What a Small Binder Needed on One Face of a CopG-Family Regulator

The surface covered by this binder was a greasy patch with a polar rim. Next to it ran an exposed strand edge, open to pairing with a strand from a partner, and beyond that edge lay a loop with an acidic residue. The target was a CopG family transcriptional regulator from unclassified Methanomassiliicoccales, a family known for binding DNA, and the binder was a 78-residue minibinder.

Target sequence: MTDVTIRGIDDEVYSKFAAEAKKNGKSIGELTTEVMRAFVDRDAPRSYKIQNIDTITVSKSDLDSMDGMVSFANIDELEFMSDVDWQTFKEKVESITNIDKVVIPPSLSKLQVLSRSKNIDAVVQRK

Starting binder sequence: QRRYQRALKQFGFTFRPNPPAGNYTVSAFRMKDLSKEEREAAAKVVEEAIRELREEGDEQGAKFLKFALLNQLKRLLQ

The two are predicted to dock like this:
Amino acid sequence: MTDVTIRGIDDEVYSKFAAEAKKNGKSIGELTTEVMRAFVDRDAPRSYKIQNIDTITVSKSDLDSMDGMVSFANIDELEFMSDVDWQTFKEKVESITNIDKVVIPPSLSKLQVLSRSKNIDAVVQRK
Amino acid sequence: QRRYQRALKQFGFTFRPNPPAGNYTVSAFRMKDLSKEEREAAAKVVEEAIRELREEGDEQGAKFLKFALLNQLKRLLQ
């Protein structure tokens, strides 16, 4: 935690900022930290974690709609649909961990999927 | 905790948005245990959550909920 003095802040902007902090039950310091964190991390890669799901079926359009990598963890059955090819998988799937069953479409190989996988109980290659 | 997050929890779904920074996370361990009626109700709650996220300008969170929850519910309902 740091204590700083900042001069030259626009009065109208600050008044709106302080009102927003009060509206949300936050101190000025808390809201300032949130805004500063958002700014310094604005270019950080986004990642998406899907975890603790019984069954999920994943299409190419699902993966393409994400602007970052997707990780799958602790899933009973994970299926990739037939429109998911290596290019899509390579660009969008970061990791696959602790899955009871992975269903691999004809457009992917077992090696391609397992290259990003850890602790997979069963692998089913669809024709 | 947001109102839509509480509504999602009623179906065993959690969504952790990260509007300033960080990673989006979804859990849905009860999905196949839900009845058809419960899945239909959950889909409406997820649609409302998606609308709320878009109103807040969190298009990426909305897309993630669509992928991880709404699309899955719809596939199970067909």

The greasy patch was formed by the target's Ile50, Ile56, Val58, Leu63, Met66, Val70 and Phe72, with Asp62 at its side. The strand edge ran from Ser47 to Gln51, and the loop after it held Asn52, Ile53 and Asp54. The starting binder laid its second strand, around Tyr24 to Ser27, along that edge, and pressed its third helix, from Gln60 to Arg75, over the patch. Structures and outcomes alike were computed, by comparing how a structure prediction model rated each interface, and nothing was measured. Whether any of these designs really binds is unknown. The starting design was the first incumbent, and each mutant was built on the incumbent of the moment.

The first mutant carried glutamate in place of Asn23 and arginine in place of Lys63. It ranked about level with the incumbent, which stayed. Asn23, at the start of the binder's second strand, had rested on the target's Ser47; Glu23 kept that contact and also reached the target's Lys49. Position 63, on the third helix, grazed the target's Ser65 and Met66 with either side chain. An acid near a lysine might have been expected to help, but no net gain was predicted.

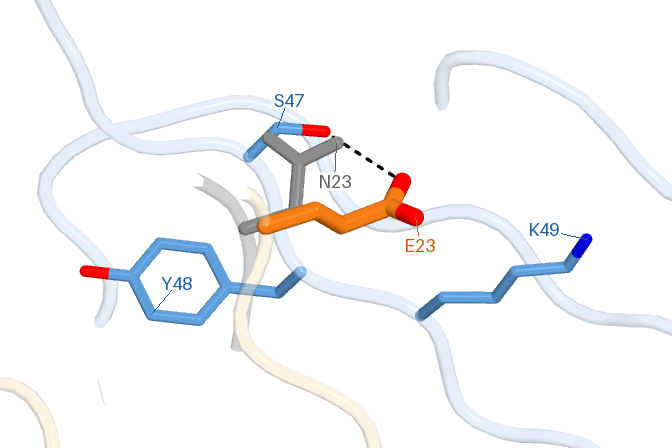
Glutamate in place of Asn23, with the old side chain gray, the new one orange, and the target's Ser47, Tyr48 and Lys49 blue. Here and below, any dashes link polar atoms that lie close in one sampled model; the text counts only contacts that most of the models share.

Next came tyrosine in place of Lys32 together with valine in place of Asn71. Predicted binding was weaker, and the incumbent stayed. In the binder's loop, Tyr32 kept its backbone hydrogen bond to the target's Asp54 and added contact with Thr55. On the third helix, Asn71 had hydrogen-bonded to the target's Asp62, whereas Val71 made no steady contact. A likely reason is that valine's nonpolar side chain could not replace that polar bond, though the two mutations were not separated.

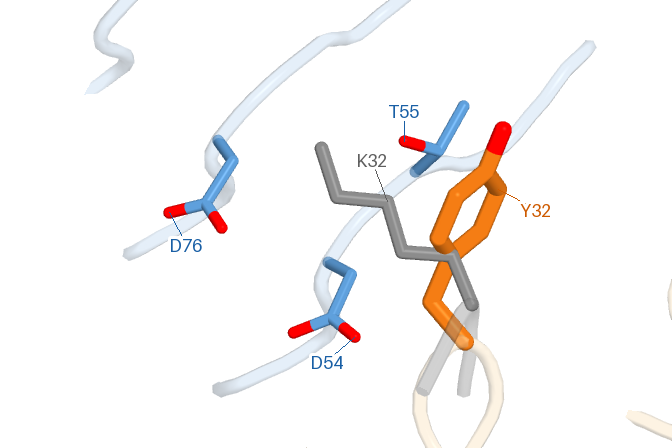
Tyrosine in place of Lys32, shown with the target's Asp54, Thr55 and Asp76.

A single mutation followed, leucine in place of Phe67. This mutant ranked lower, so Phe67 was retained. Phe67 sat in the middle of the third helix and touched the target's Ile50, Val58, Asp62, Leu63, Met66, Val70 and Phe72. Leu67 kept only Asp62 and Met66. The binder's Arg75 also lost its hydrogen bond to the target's Ser59 and its salt bridge with Asp62. The simplest inference is that leucine, though greasy, was too small to fill the space of the aromatic ring.

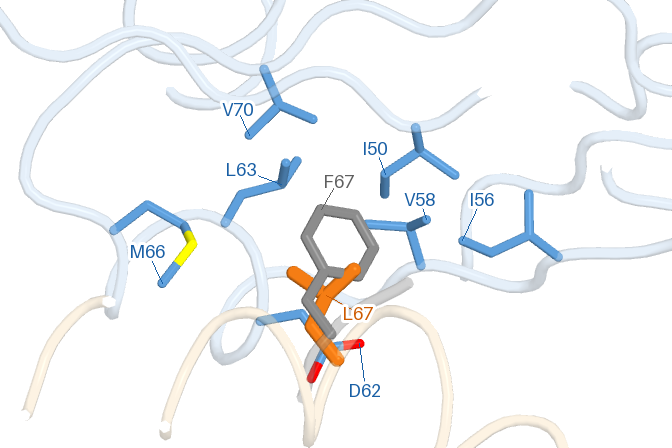
Leucine in place of Phe67, shown with the target's Ile50, Ile56, Val58, Asp62, Leu63, Met66 and Val70.

Another mutant put histidine in place of both Phe64 and Phe67. It was predicted to destabilize the complex severely, and neither mutation was kept. Phe64, about one helical turn before Phe67, had lain against the target's Tyr48, Ile50 and Met66. The model could not place either histidine reliably, so there were no new contacts to compare. Histidine is more polar than phenylalanine, which probably suited this greasy surface poorly.

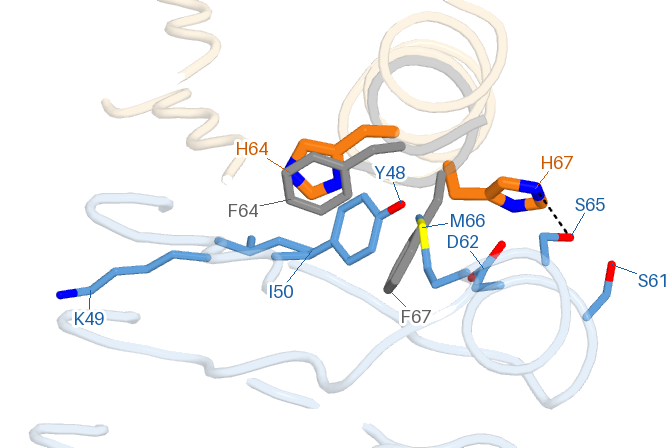
Histidine in place of Phe64 and Phe67, shown with the target's Tyr48, Lys49, Ile50, Ser61, Asp62, Ser65 and Met66.

Tyrosine in place of Phe64 was then combined with glutamate in place of Arg75. Predicted binding was far weaker, and the incumbent was unchanged. Arg75, near the end of the third helix, had formed a salt bridge with the target's Asp62, along with hydrogen bonds from its side chain to Ser59 and to the backbone of Thr57. Again the model gave no trustworthy placement for the new side chains. Glutamate would have set a negative charge where a positive one had paired with an acid, a plausible cause of harm, but the share due to Tyr64 could not be told.

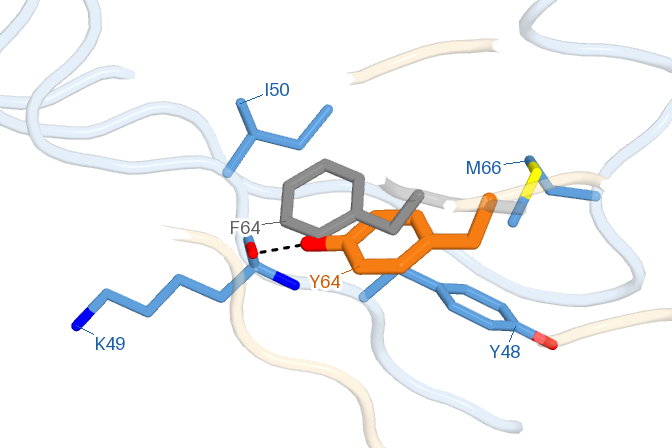
Tyrosine in place of Phe64, shown with the target's Tyr48, Lys49, Ile50 and Met66.

The following mutant had lysine in place of Phe29 and glutamine in place of Arg75. It was expected to reduce affinity, and both mutations were dropped. Lys29, in the binder's loop, kept the backbone-to-backbone hydrogen bond that Phe29 had made with the target's Asn52. Gln75 only grazed the target's Thr57, and the bonds to Ser59 and Asp62 were gone. Glutamine carries no charge, so it could not restore the salt bridge; that is the likelier source of the loss, though the mutations came as a pair.

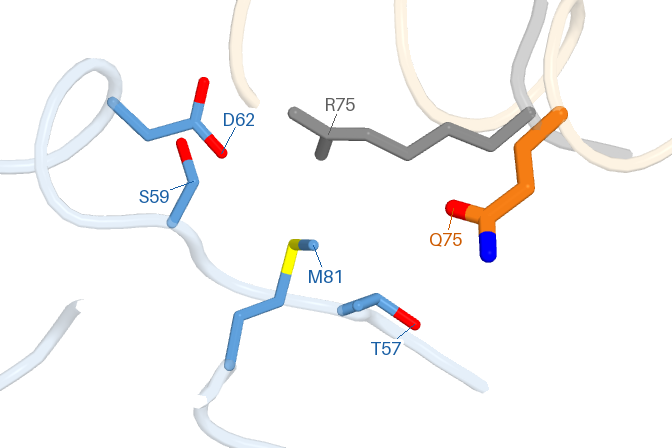
Glutamine in place of Arg75, shown with the target's Thr57, Ser59, Asp62 and Met81.

Proline in place of Ala68 was tried alone. The complex was predicted to be far less stable, and Ala68 stayed. This position lay on the third helix against the target's Ile50, and Pro68 still touched that residue, while the binder's Val26 gained contact with it. The contacts therefore do not explain the drop. Proline commonly disrupts helices, so the damage may have been to the binder's own shape.

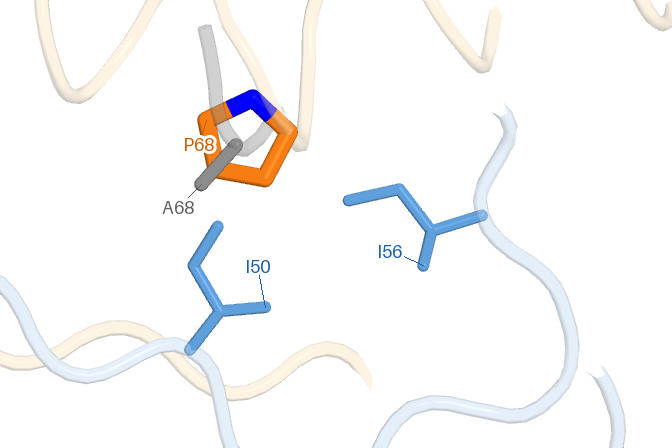
Proline in place of Ala68, shown with the target's Ile50 and Ile56.

Valine in place of Ala28 came with methionine in place of Phe67. This mutant ranked far lower, and the incumbent held. Val28, in the loop, still touched the target's Ile53, but its backbone hydrogen bond shifted from Asn52 to Gln51, and the binder's Phe29 lost its own backbone bond to Asn52. Met67 kept Ile50, Asp62, Met66 and Val70 but lost Val58, Leu63 and Phe72. As with leucine, a flexible greasy chain seemed a poor stand-in for the ring, although Val28 may have shared in the harm.

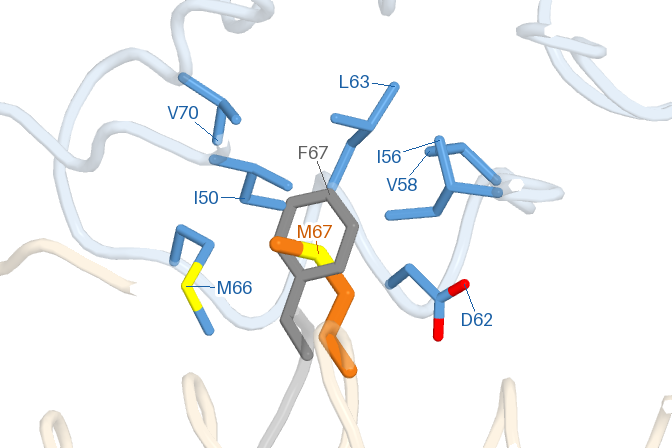
Methionine in place of Phe67, shown with the target's Ile50, Ile56, Val58, Asp62, Leu63, Met66 and Val70.

Glutamine in place of Ser27 was paired with leucine in place of Phe67. Predicted binding was much weaker, and neither mutation was carried forward. Ser27, on the second strand, had used its side chain to hydrogen-bond to the backbone of the target's Gln51. Gln27 instead lay against Gln51 and Asn52 and hydrogen-bonded to Asn52. Leu67 kept only Val58 and Asp62 from the wide contact of Phe67. Leucine had already ranked lower by itself, so the lost ring contact probably mattered here too; what Gln27 contributed was unclear.

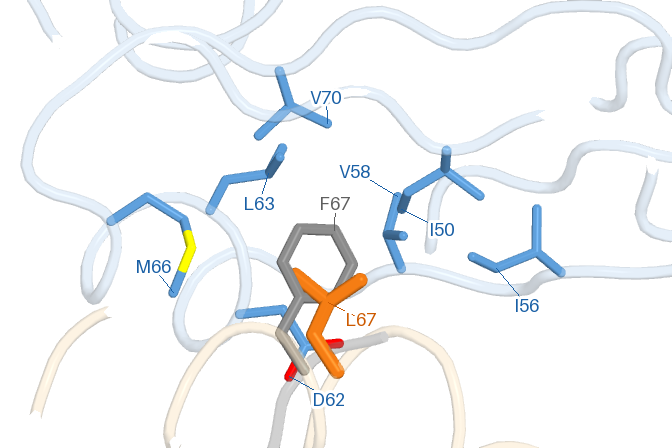
Leucine in place of Phe67, in the mutant that also carried Gln27, shown with the target's Ile50, Ile56, Val58, Asp62, Leu63, Met66 and Val70.

Position 68 came up again, with isoleucine in place of Ala68. The mutant ranked lower, and alanine was kept. Ile68 still touched the target's Ile50, and the binder's Asn23 gained contact with Arg46 and a side-chain hydrogen bond to the backbone of Ser47. Against that, Phe67 lost the target's Val70 and Arg75 lost its bond to Ser59. The bulkier side chain may have nudged its neighbors out of their best positions.

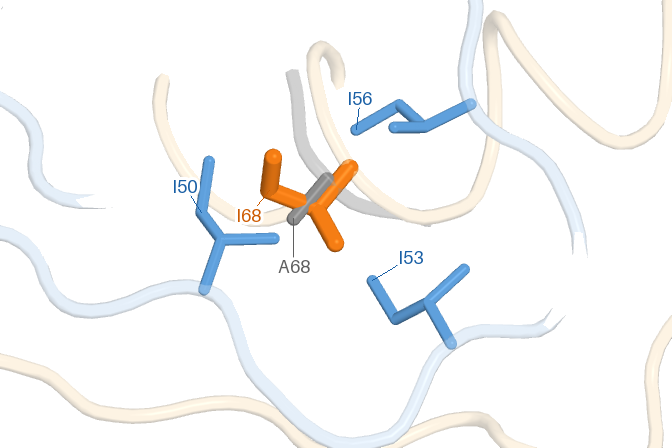
Isoleucine in place of Ala68, shown with the target's Ile50, Ile53 and Ile56.

Glutamate in place of Thr25 and arginine in place of Phe67 were tested together. Affinity was expected to fall sharply, and the incumbent remained. On the second strand, contact moved from the target's Gln51 with Thr25 to Lys49 with Glu25. Arg67 formed a salt bridge with the target's Asp62 and a hydrogen bond to Ser61, but gave up the greasy contacts of Phe67, while the binder's Asn71 and Arg75 lost their own bonds to Asp62. The new charge pair apparently did not repay those losses, though Glu25 could have contributed.

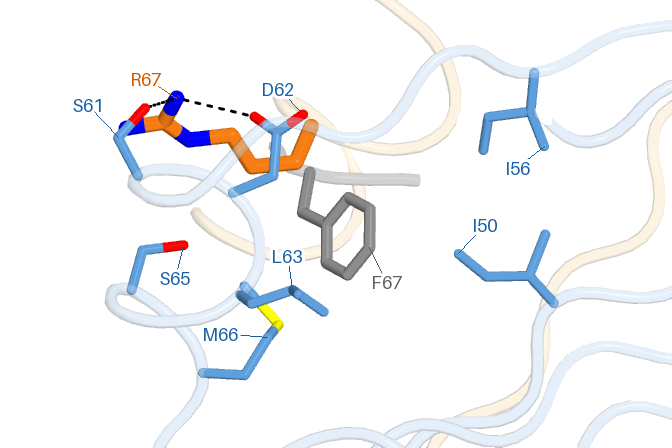
Arginine in place of Phe67, shown with the target's Ile50, Ile56, Ser61, Asp62, Leu63, Ser65 and Met66.

The next mutant combined glutamine in place of Ser27 with proline in place of Phe29. Predicted binding was stronger, and both mutations were carried forward in a new incumbent. Gln27 lay against the target's Gln51 and Asn52 and hydrogen-bonded to Asn52, where Ser27 had reached only the backbone of Gln51. Pro29 gave up the backbone bond to Asn52 and just brushed Asn52, Ile53 and Asp54. Glutamine's longer polar side chain may have suited the polar residues there, and proline may have stiffened the loop, but the pair was never split, so neither mutation earned the credit.

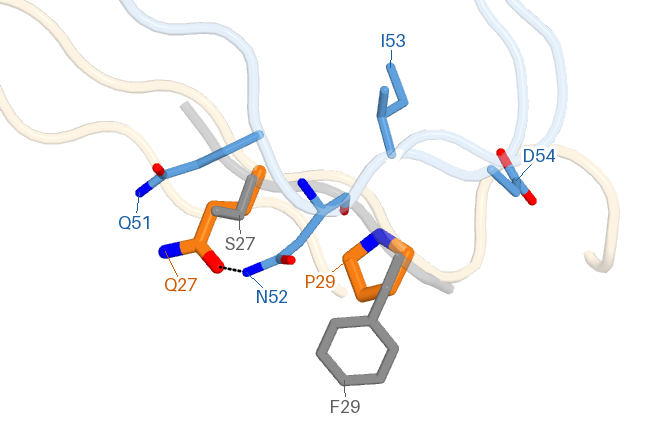
Glutamine in place of Ser27 and proline in place of Phe29, shown with the target's Gln51, Asn52, Ile53 and Asp54.

On this new incumbent, glutamate went in place of both Ala28 and Pro29. The mutant ranked far lower, and the incumbent stayed. Glu28 still touched the target's Ile53 and formed a side-chain hydrogen bond to the backbone of Asp54, but the backbone bond between position 28 and Asn52 was lost. Glu28 also sat close to Asp54, which has the same charge. Repulsion between the acids was a reasonable inference, with the separate effect of Glu29 unknown.

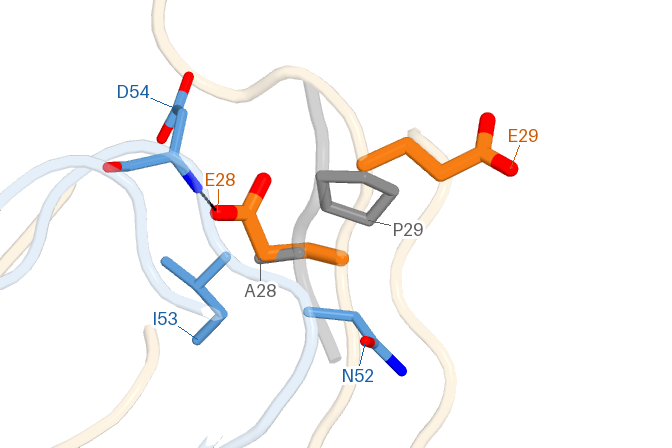
Glutamate in place of Ala28 and Pro29, shown with the target's Asn52, Ile53 and Asp54.

Lysine in place of Asn23 was then made by itself. It was predicted to stabilize the complex, and Lys23 joined Gln27 and Pro29 in the incumbent. The contacts did not show why: asparagine had only brushed the target's Ser47, lysine did the same, and the binder's Thr25 even lost its contact with Lys49. The gain was best recorded without a cause.

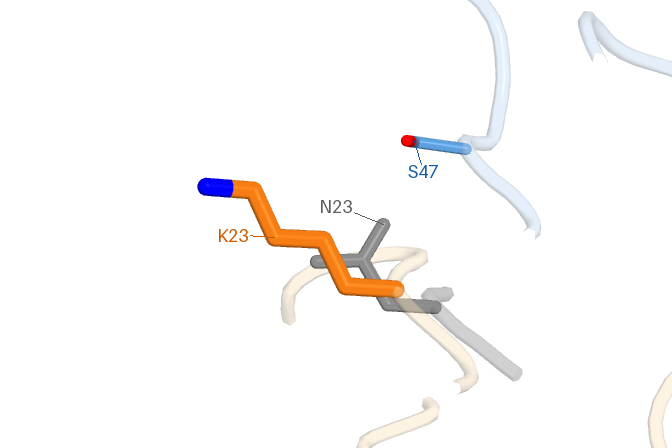
Lysine in place of Asn23, shown with the target's Ser47.

Arginine in place of Lys32 was joined to tyrosine in place of Phe64. Predicted binding was far weaker, and the incumbent was retained. Arg32 lost both its backbone bond to the target's Asp54 and its contact there, grazing only Thr55. Tyr64 touched Ile50 but no longer Tyr48 or Met66. Between the strands, backbone hydrogen bonds from the binder's Tyr24 to Ser47 and from Val26 to Lys49 and Gln51 disappeared. The added polar group of tyrosine may have fitted badly against the greasy patch, but Arg32 could not be excluded.

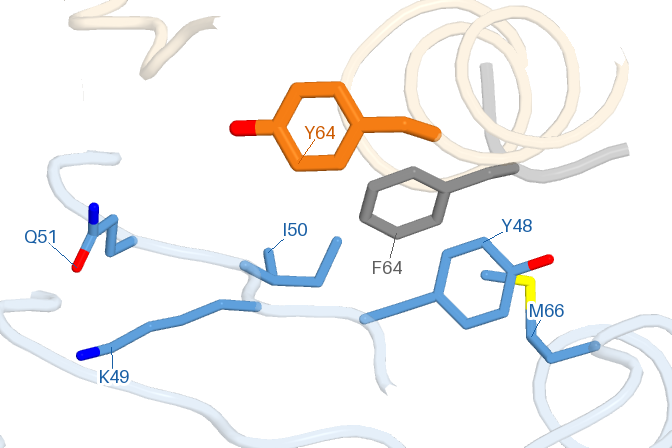
Tyrosine in place of Phe64, in the mutant that also carried Arg32, shown with the target's Tyr48, Lys49, Ile50, Gln51 and Met66.

Isoleucine in place of Met31 was also a single mutation. The mutant ranked about the same as the incumbent, and Met31 stayed. The loop's backbone hydrogen bond from position 31 to the target's Asp54 was lost, while Ile31 gained contact with Ile53. The binder's Asp33 also came near Asp54, placing two like charges together. The greasy contact may have roughly offset the losses.

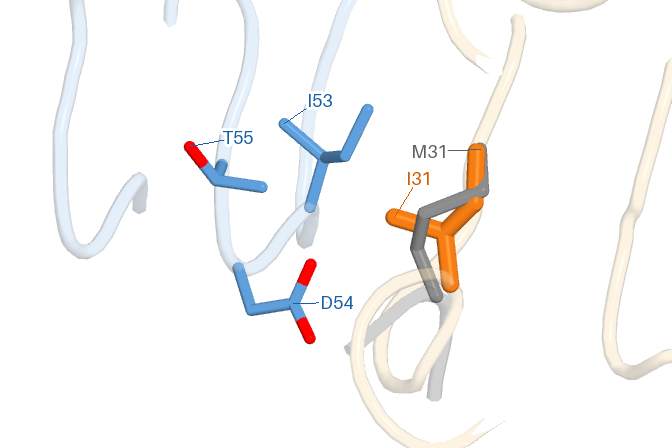
Isoleucine in place of Met31, shown with the target's Ile53, Asp54 and Thr55.

With the trials complete, the best design was the one carrying Lys23, Gln27 and Pro29. It ranked higher than the starting design, and its predicted interface was confident, with the helix contacts of the start intact.

Final binder sequence: QRRYQRALKQFGFTFRPNPPAGKYTVQAPRMKDLSKEEREAAAKVVEEAIRELREEGDEQGAKFLKFALLNQLKRLLQ

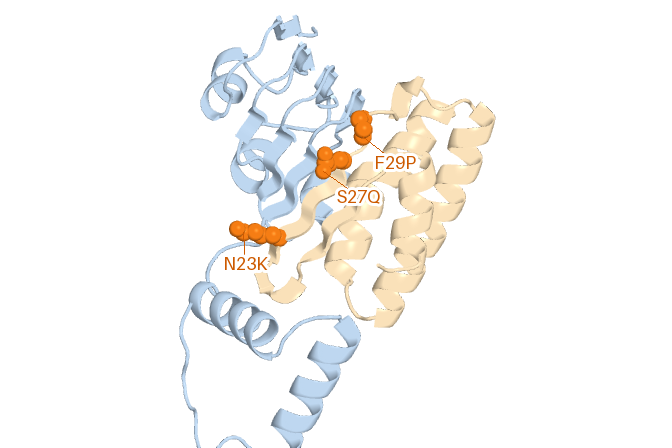
The whole final complex, with the target pale blue, the binder pale orange, and the side chains that differ from the start, at positions 23, 27 and 29, as orange spheres.

Taken together, the predictions favored a binder that filled the target's greasy patch with a large aromatic side chain. Phe67 was the clearest case: leucine alone ranked lower, and every mutant with leucine, methionine, histidine or arginine there lost ground. Phe64 seemed to need the same greasy, aromatic character, though its changes to histidine and tyrosine always came with another mutation. Between them and the target, position 68 favored small alanine over bulkier isoleucine or helix-disrupting proline.

Around the target's Asp62, the predictions favored a positive charge at position 75 and a polar side chain at position 71, with some doubt because both were altered only in pairs. Along the strand edge, they favored keeping the backbone pairing made by Tyr24 and Val26. Lysine was favored at position 23 for reasons the contacts did not reveal, and glutamine at 27 with proline at 29 was favored as a pair. Near the target's Asp54, added acids were best avoided, small Ala28 was the safer choice, and position 31 tolerated either methionine or isoleucine.